# Nanobody substitutions against a putative quinol monooxygenase

The target is a putative quinol monooxygenase from Actinomycetes.

Target sequence: MSYVVRATWTSTADSVDVIGEVLRELAPLSRQEPGNELYVVHQEPNQPLVFHLFEVYTDEEAYRAHGESDHFQRLAVEKAIPILKSREREFHLTLDF

Starting nanobody, numbered sequentially along the chain: QVQLQESGGGLVQPGGSLRLSCIASGRTSGILQLGWFRQVPGKERTFVSGIILRNDDTYYVNSVKGRFTISRDRAKNTVYLQMNSLKPEDTAVYYCAAFIIEPERRYWGQGTQVTVSS

Backbone model:
């Protein structure tokens, strides 16, 4: 059973380049975390200001460790999140099928 | 619980300069970033520049890079925006902003008008 996070980061025309630069660095660092199983940044073809993050962690504690990591604190908490138009998250558990 | 007070706005000709100041007061210990946003009537408030309080790293929207400089005075909880080479498109109300992560919240000042016109 893995912990799934579906995040939506909405930027503006003025912030989109900064947010994109953050995610370019944040994604590979997040994938290197021991508890990260998947980290996929993606967009709808016609919504260039909206970034979707599909994340899978071994458990909720691994997700908490992601949030406390130096790279998340430095890149997301201190830089990106303060300038996003909105930030939404949904949490799910994988089913064993 | 955080109060922000801006000053330094005004009317200036194209190519001119202004320096904005913002004093943060109240419960300021949780602030992670101070910064500047601006708003043109009929549009939403947009990011201009930020300074990260942990290490004083700065960043800017592309349209102001090389022209605007954000800085701060740690002792006075004051952030500054030096605006050089001003253009008519820089005309806006400028807002100081403070960001706290827990809870995730942004505080705003009252705004100061900057008008760049011949």

All structures and binding effects here are computed, and only experiments could confirm them.

## 1. L32K

With L32K in CDR1, predicted binding is stronger, and this variant becomes the incumbent. The leucine only grazes target V77, and so does the lysine, so the contacts don't explain the gain.

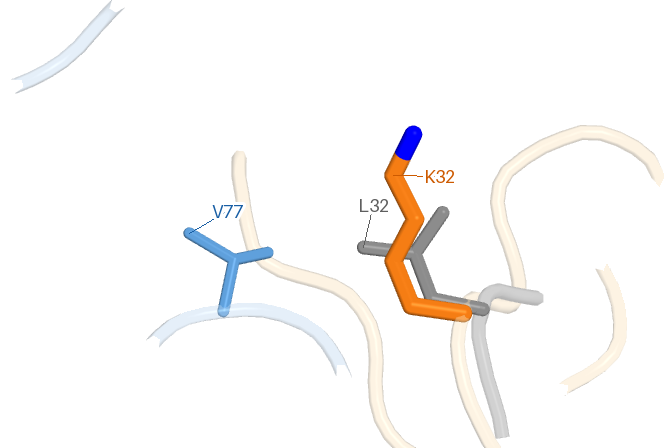
L32K beside target V77, with the old side chain in gray, the new one in orange and target residues in blue. Here and below, any dashes link polar atoms that lie close in one sampled model; a bond that most other predictions lack is treated as absent in the text.

## 2. I52Y/R54W

I52Y/R54W in CDR2 makes the modelled interaction much weaker. In the incumbent, I52 rests against target E78 and K79, while R54 forms a salt bridge with E78. The variant has no reliable placement on the target. Lost charge pairing or the bulk of the rings could be responsible, and neither substitution is kept.

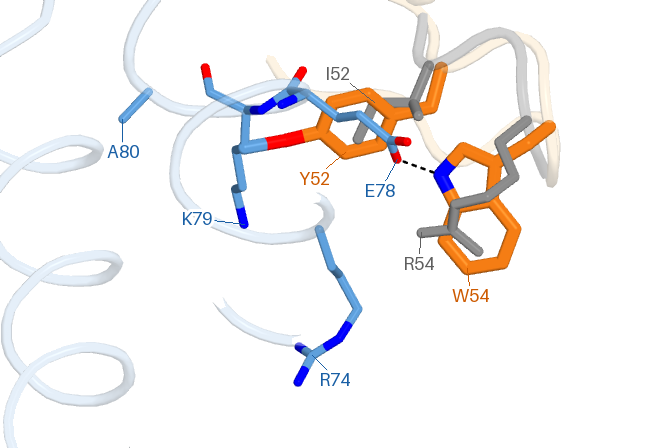
I52Y/R54W near target R74, E78, K79 and A80.

## 3. F99M

The F99M variant is far less likely to bind, by the model. F99, in CDR3, lies against target I81 and P82, and with methionine there the complex no longer has a dependable pose. A flexible chain probably covers this nonpolar helical surface less well than a flat ring, so F99 stays.

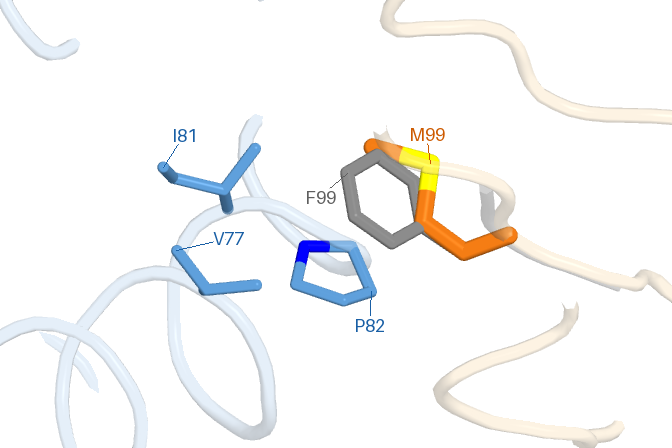
F99M with target V77, I81 and P82.

## 4. I52V/Y59K

Predicted binding is much weaker for I52V/Y59K, both in CDR2. The shorter V52 keeps target E78 but lets go of K79. Y59 spans target V18, K79 and I83 and hydrogen-bonds to the K79 backbone, whereas lysine retains only V18. Framework F37 also loses target I83. The thinner packing probably explains the drop, and the incumbent stands.

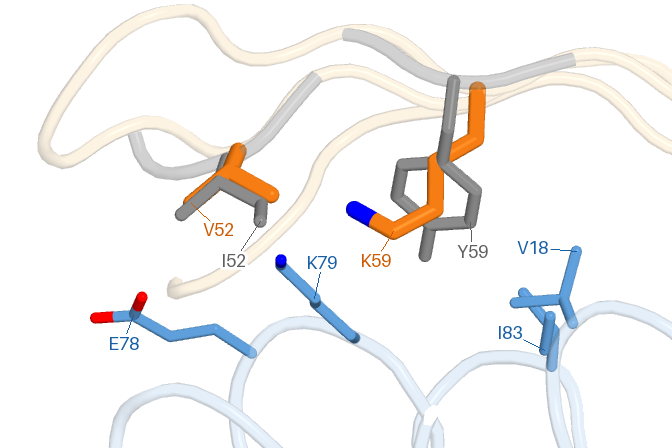
I52V/Y59K with target V18, E78, K79 and I83.

## 5. K32S/F99Y

Under K32S/F99Y, the modelled interaction gets far weaker, and the pair is dropped. Serine replaces a lysine that merely brushes target V77, and tyrosine adds a hydroxyl to the ring against target I81 and P82. The resulting pose is too uncertain to show which change matters.

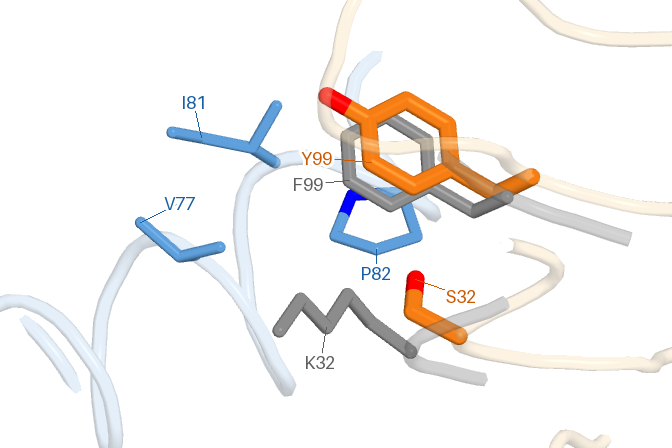
K32S/F99Y near target V77, I81 and P82.

## 6. F99W

F99W leaves the nanobody much less likely to bind, by the model. Phenylalanine's contacts with target I81 and P82 give way to an unreliable pose. Being aromatic is apparently not enough here, perhaps because the larger indole does not fit. F99 remains.

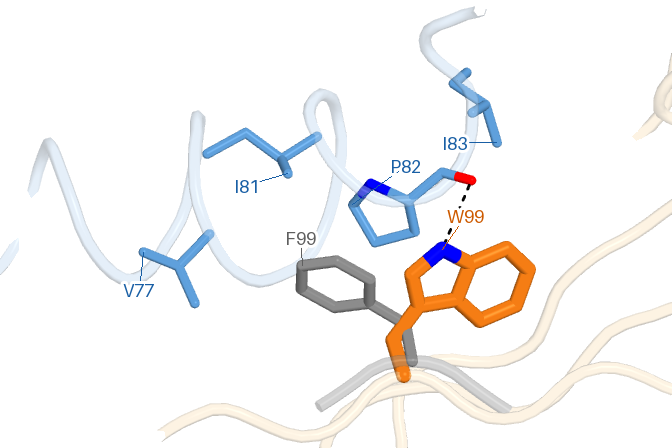
F99W with target V77, I81, P82 and I83.

## 7. Y59I/F99R/I101V

For Y59I/F99R/I101V, predicted binding is far weaker. I59 still touches target K79 but gives up the backbone hydrogen bond, along with V18 and I83. R99 keeps target P82 and hydrogen-bonds to the V77 backbone, but loses I81. In CDR3, I101 rests on target V77, whereas V101 has no consistent partner.

The nanobody shifts, and its N62 gains contacts with target A13 and D14. Meanwhile binder Q33 leaves P82, F37 leaves I83 and E44 loses its salt bridge to K85. The new polar contacts seem a poor trade for the lost packing, and the incumbent holds.

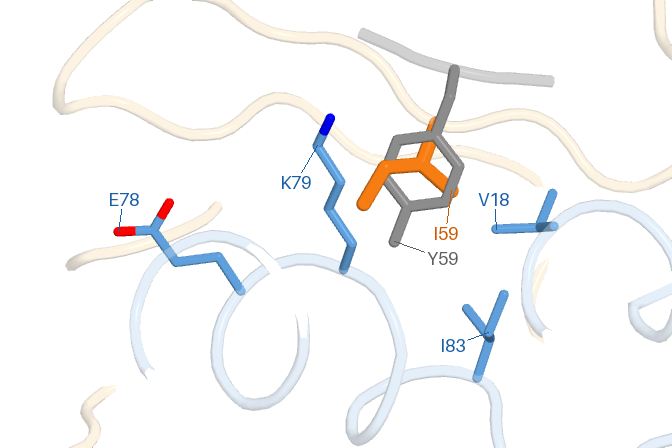
Y59I with target V18, E78, K79 and I83.

## 8. Q33W/F99Y/I101Y

The modelled interaction gets stronger with Q33W/F99Y/I101Y, which becomes the incumbent. In CDR1, Q33 touches target P82 and hydrogen-bonds to the E78 backbone. Tryptophan gives up that bond but covers both P82 and I83. Y99 adds target V77 to I81 and P82, and Y101 extends from V77 to F72, although binder E104 loses contact with I81.

Broader aromatic coverage of this nonpolar patch is a plausible reason, but no single substitution can take the credit. F99Y also appears in variant 5, so its effect may depend on the accompanying changes.

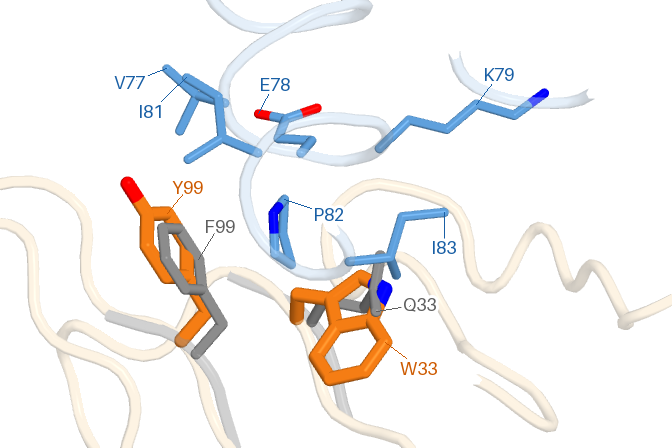
Q33W/F99Y with target V77, E78, K79, I81, P82 and I83.

## 9. I52D/Y99I

By the model, I52D/Y99I is far less likely to bind, and it is set aside. Aspartate puts a negative charge where I52 meets target E78 and K79, and isoleucine removes the ring lying across target V77, I81 and P82. Repulsion from E78 or poorer packing could contribute, but there is no trustworthy pose to check.

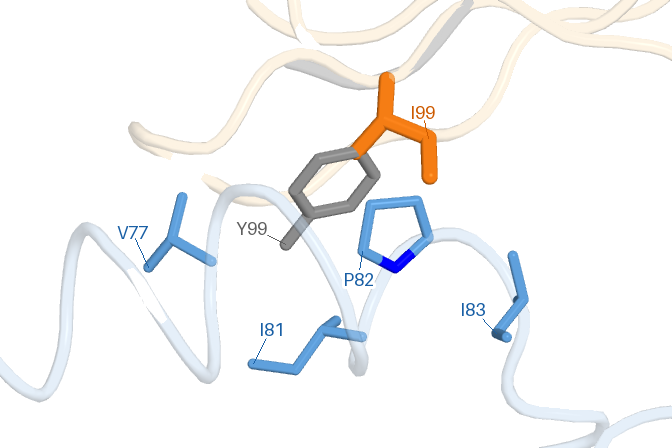
Y99I laid onto the incumbent's pose, with target V77, I81, P82 and I83.

## 10. R54W/Y99N

R54W/Y99N gives much weaker predicted binding. The incumbent's R54 forms salt bridges with target D70 and E78. Tryptophan touches and hydrogen-bonds to E78 but cannot pair charges. The small, polar N99 keeps only target P82, losing V77 and I81.

Binder E104 and R106 pick up contacts with target I81, while E104 loses its salt bridge to R89. Lost charge pairing and nonpolar coverage probably outweigh the gains, and the incumbent stays.

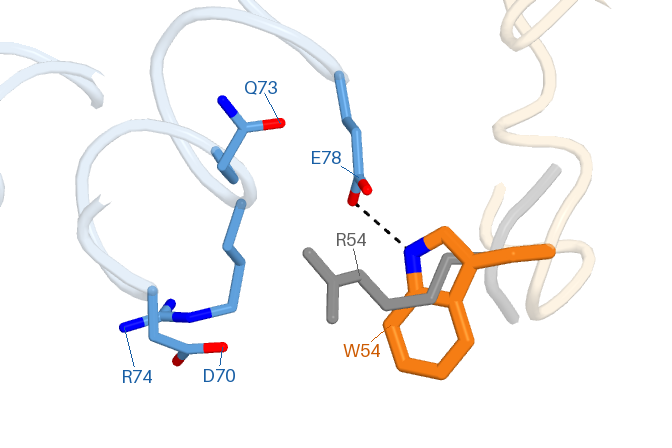
R54W with target D70, Q73, R74 and E78.

## 11. I52V/E104M

With I52V/E104M, the modelled interaction gets much weaker. V52 again loses target K79. E104, in CDR3, forms salt bridges with R87 and R89 on a target strand, whereas neutral methionine only skims I81 and R87. Binder Y99 also loses V77 and Y101 loses F72, suggesting that the acid may help hold the loop in place. Neither substitution carries forward.

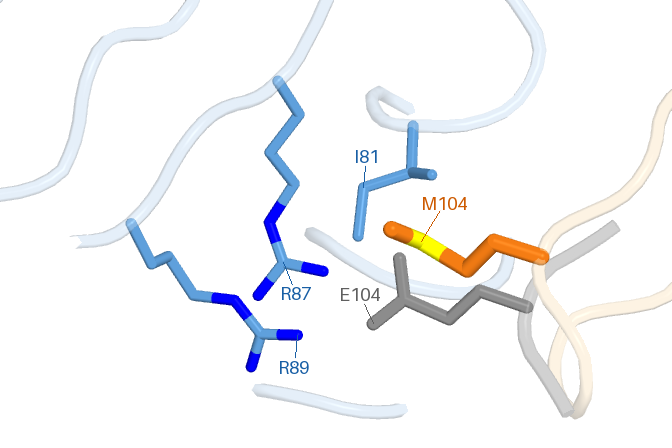
E104M with target I81, R87 and R89.

## 12. E104K/R106K

Predicted binding becomes far weaker under E104K/R106K, so the incumbent is unchanged. K104 puts a positive charge beside target R87 and R89, probably turning attraction into repulsion. R106, also in CDR3, hydrogen-bonds to the backbone of target P82 and L84. Lysine bonds to and rests against P82 but misses L84. Once more, binder Y99 loses V77 and Y101 loses F72.

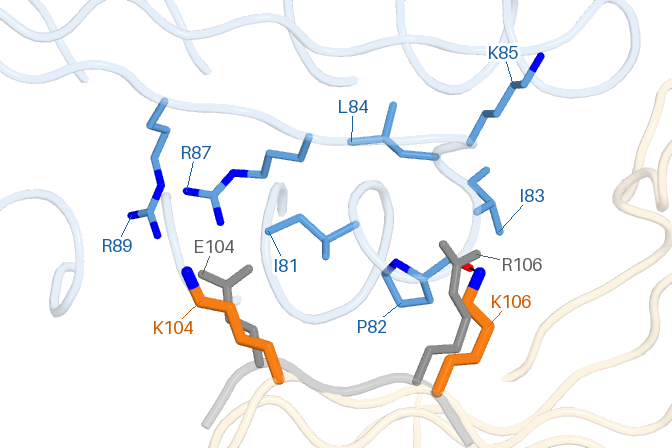
E104K/R106K with target I81 through K85, R87 and R89.

## 13. Y101F

Y101F leaves predicted binding about the same. Phenylalanine keeps target V77 but loses F72, while binder R106 gains packing against P82. The hydroxyl seems dispensable, but removing it offers no clear advantage, so the incumbent keeps Y101.

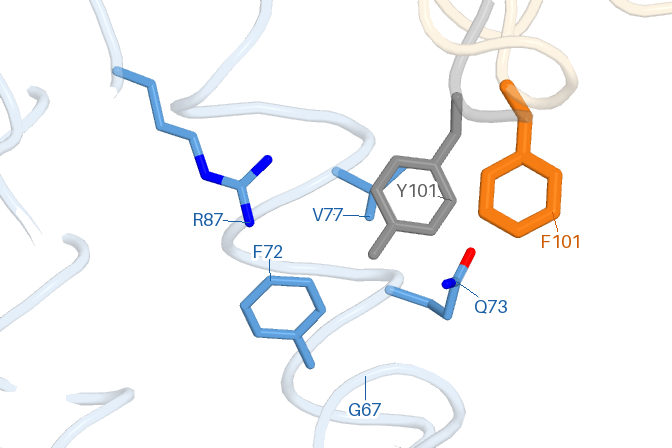
Y101F with target G67, F72, Q73, V77 and R87.

## 14. Y99F/Y101W

The Y99F/Y101W variant is more likely to bind, by the model, and takes over as the incumbent. F99 covers target V77, I81 and P82, just as tyrosine does. W101 retains target F72 and V77 and also reaches I81. The broader indole may fill out the nonpolar patch, though its effect is not separated from that of Y99F.

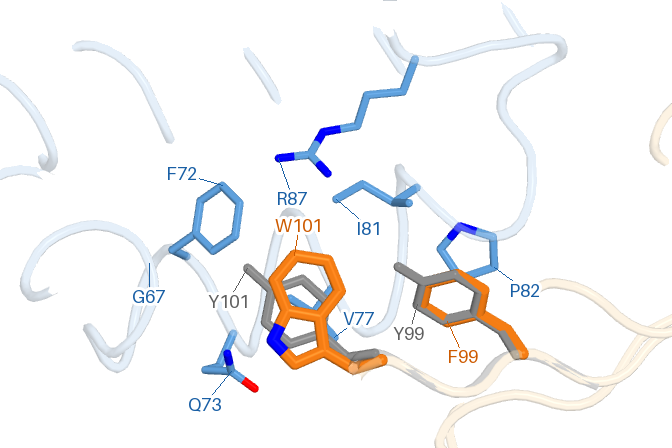
Y99F/Y101W with target F72, V77, I81, P82 and nearby residues.

## 15. W33Q/F99Y/W101Y

W33Q/F99Y/W101Y makes predicted binding much weaker and is not kept. Q33 regains its hydrogen bond to the target E78 backbone but loses I83. Y99 loses target V77, and Y101 touches only V77. Binder K32 settles against V77, while N62 loses its hydrogen bond to target D17.

This sequence differs from variant 8 only at position 33, yet both tyrosines cover less of the target. That suggests W33 helps seat the CDR3 rings.

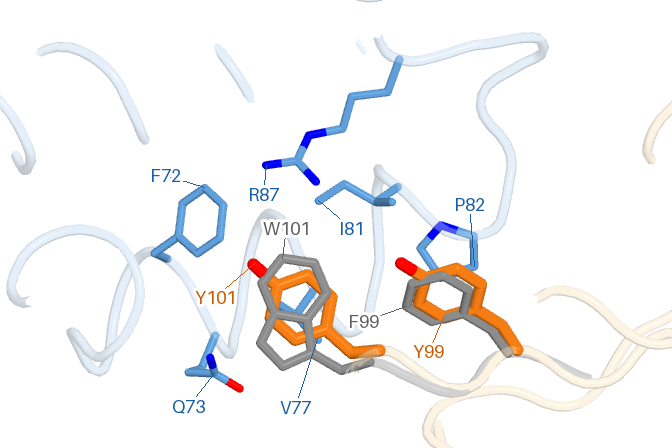
F99Y/W101Y with target F72, Q73, V77, I81, P82 and R87.

## 16. W33L/R106D

The model makes W33L/R106D far less likely to bind, and the incumbent remains. Leucine offers less surface than the indole on target P82 and I83. Aspartate cannot donate the hydrogen bonds that R106 makes to the backbone of target P82 and L84. Either loss could matter, and no credible pose emerges to tell them apart.

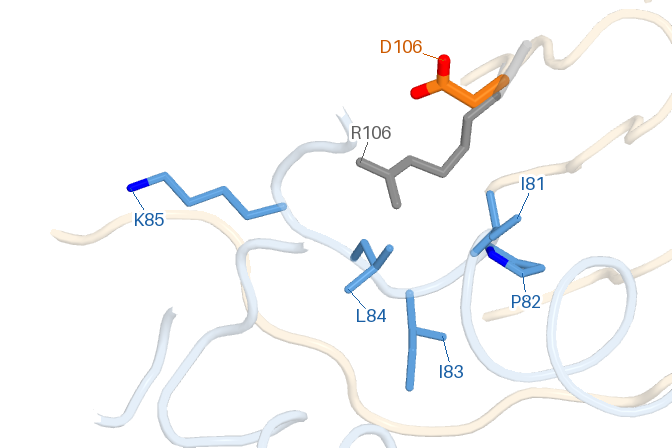
R106D laid onto the incumbent's pose, with target I81, P82, I83, L84 and K85.

## 17. W33Q/E104D

For W33Q/E104D, the modelled interaction gets far weaker, and neither substitution is adopted. Q33 again trades target I83 for a hydrogen bond to the E78 backbone. D104 keeps the salt bridge to target R87 but loses R89, presumably because its side chain is shorter.

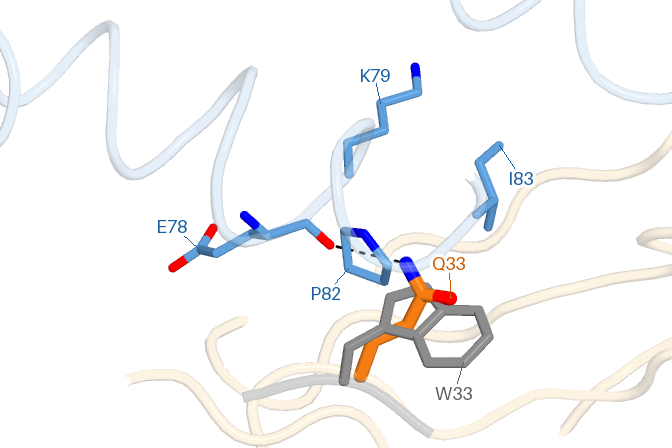
W33Q with target E78, K79, P82 and I83.

## The best design

Variant 14 is the best overall, differing from the start by L32K/Q33W/I101W. Its predicted binding is far stronger than that of the starting nanobody, and its interface is modelled with confidence.

Final sequence: QVQLQESGGGLVQPGGSLRLSCIASGRTSGIKWLGWFRQVPGKERTFVSGIILRNDDTYYVNSVKGRFTISRDRAKNTVYLQMNSLKPEDTAVYYCAAFIWEPERRYWGQGTQVTVSS

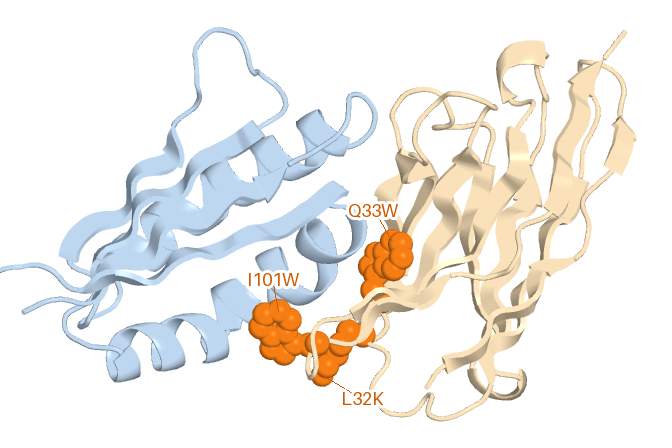
The whole final complex, with the target in pale blue, the binder in pale orange and side chains that differ from the start as orange spheres.

## What this target wants from a binder

The predictions favor aromatic coverage of the helical patch formed by target F72, V77, I81, P82 and I83. That means tryptophan at binder positions 33 and 101, with phenylalanine at 99. Tyrosine at 99 is tolerated alongside W33 and Y101, but methionine and tryptophan each sharply weaken predicted binding on their own. Lysine is preferred to leucine at 32, for unclear reasons.

Around that patch, the predictions favor keeping binder I52 against target E78 and K79, and Y59 across V18, K79 and I83. They also favor R54 paired with target E78, E104 reaching both R87 and R89, and R106 donating hydrogen bonds to the P82 and L84 backbone. These positions change only in combinations, so their individual weights are uncertain.

The framework contacts are never varied directly. Binder F37 and F47 meet target I83, E44 pairs with K85, and T46, V61 and N62 contact D14 or D17.

The predictions argue against trading nonpolar coverage for a lone hydrogen bond, shortening side chains that bridge neighboring target residues, and placing a positive charge opposite target R87 and R89.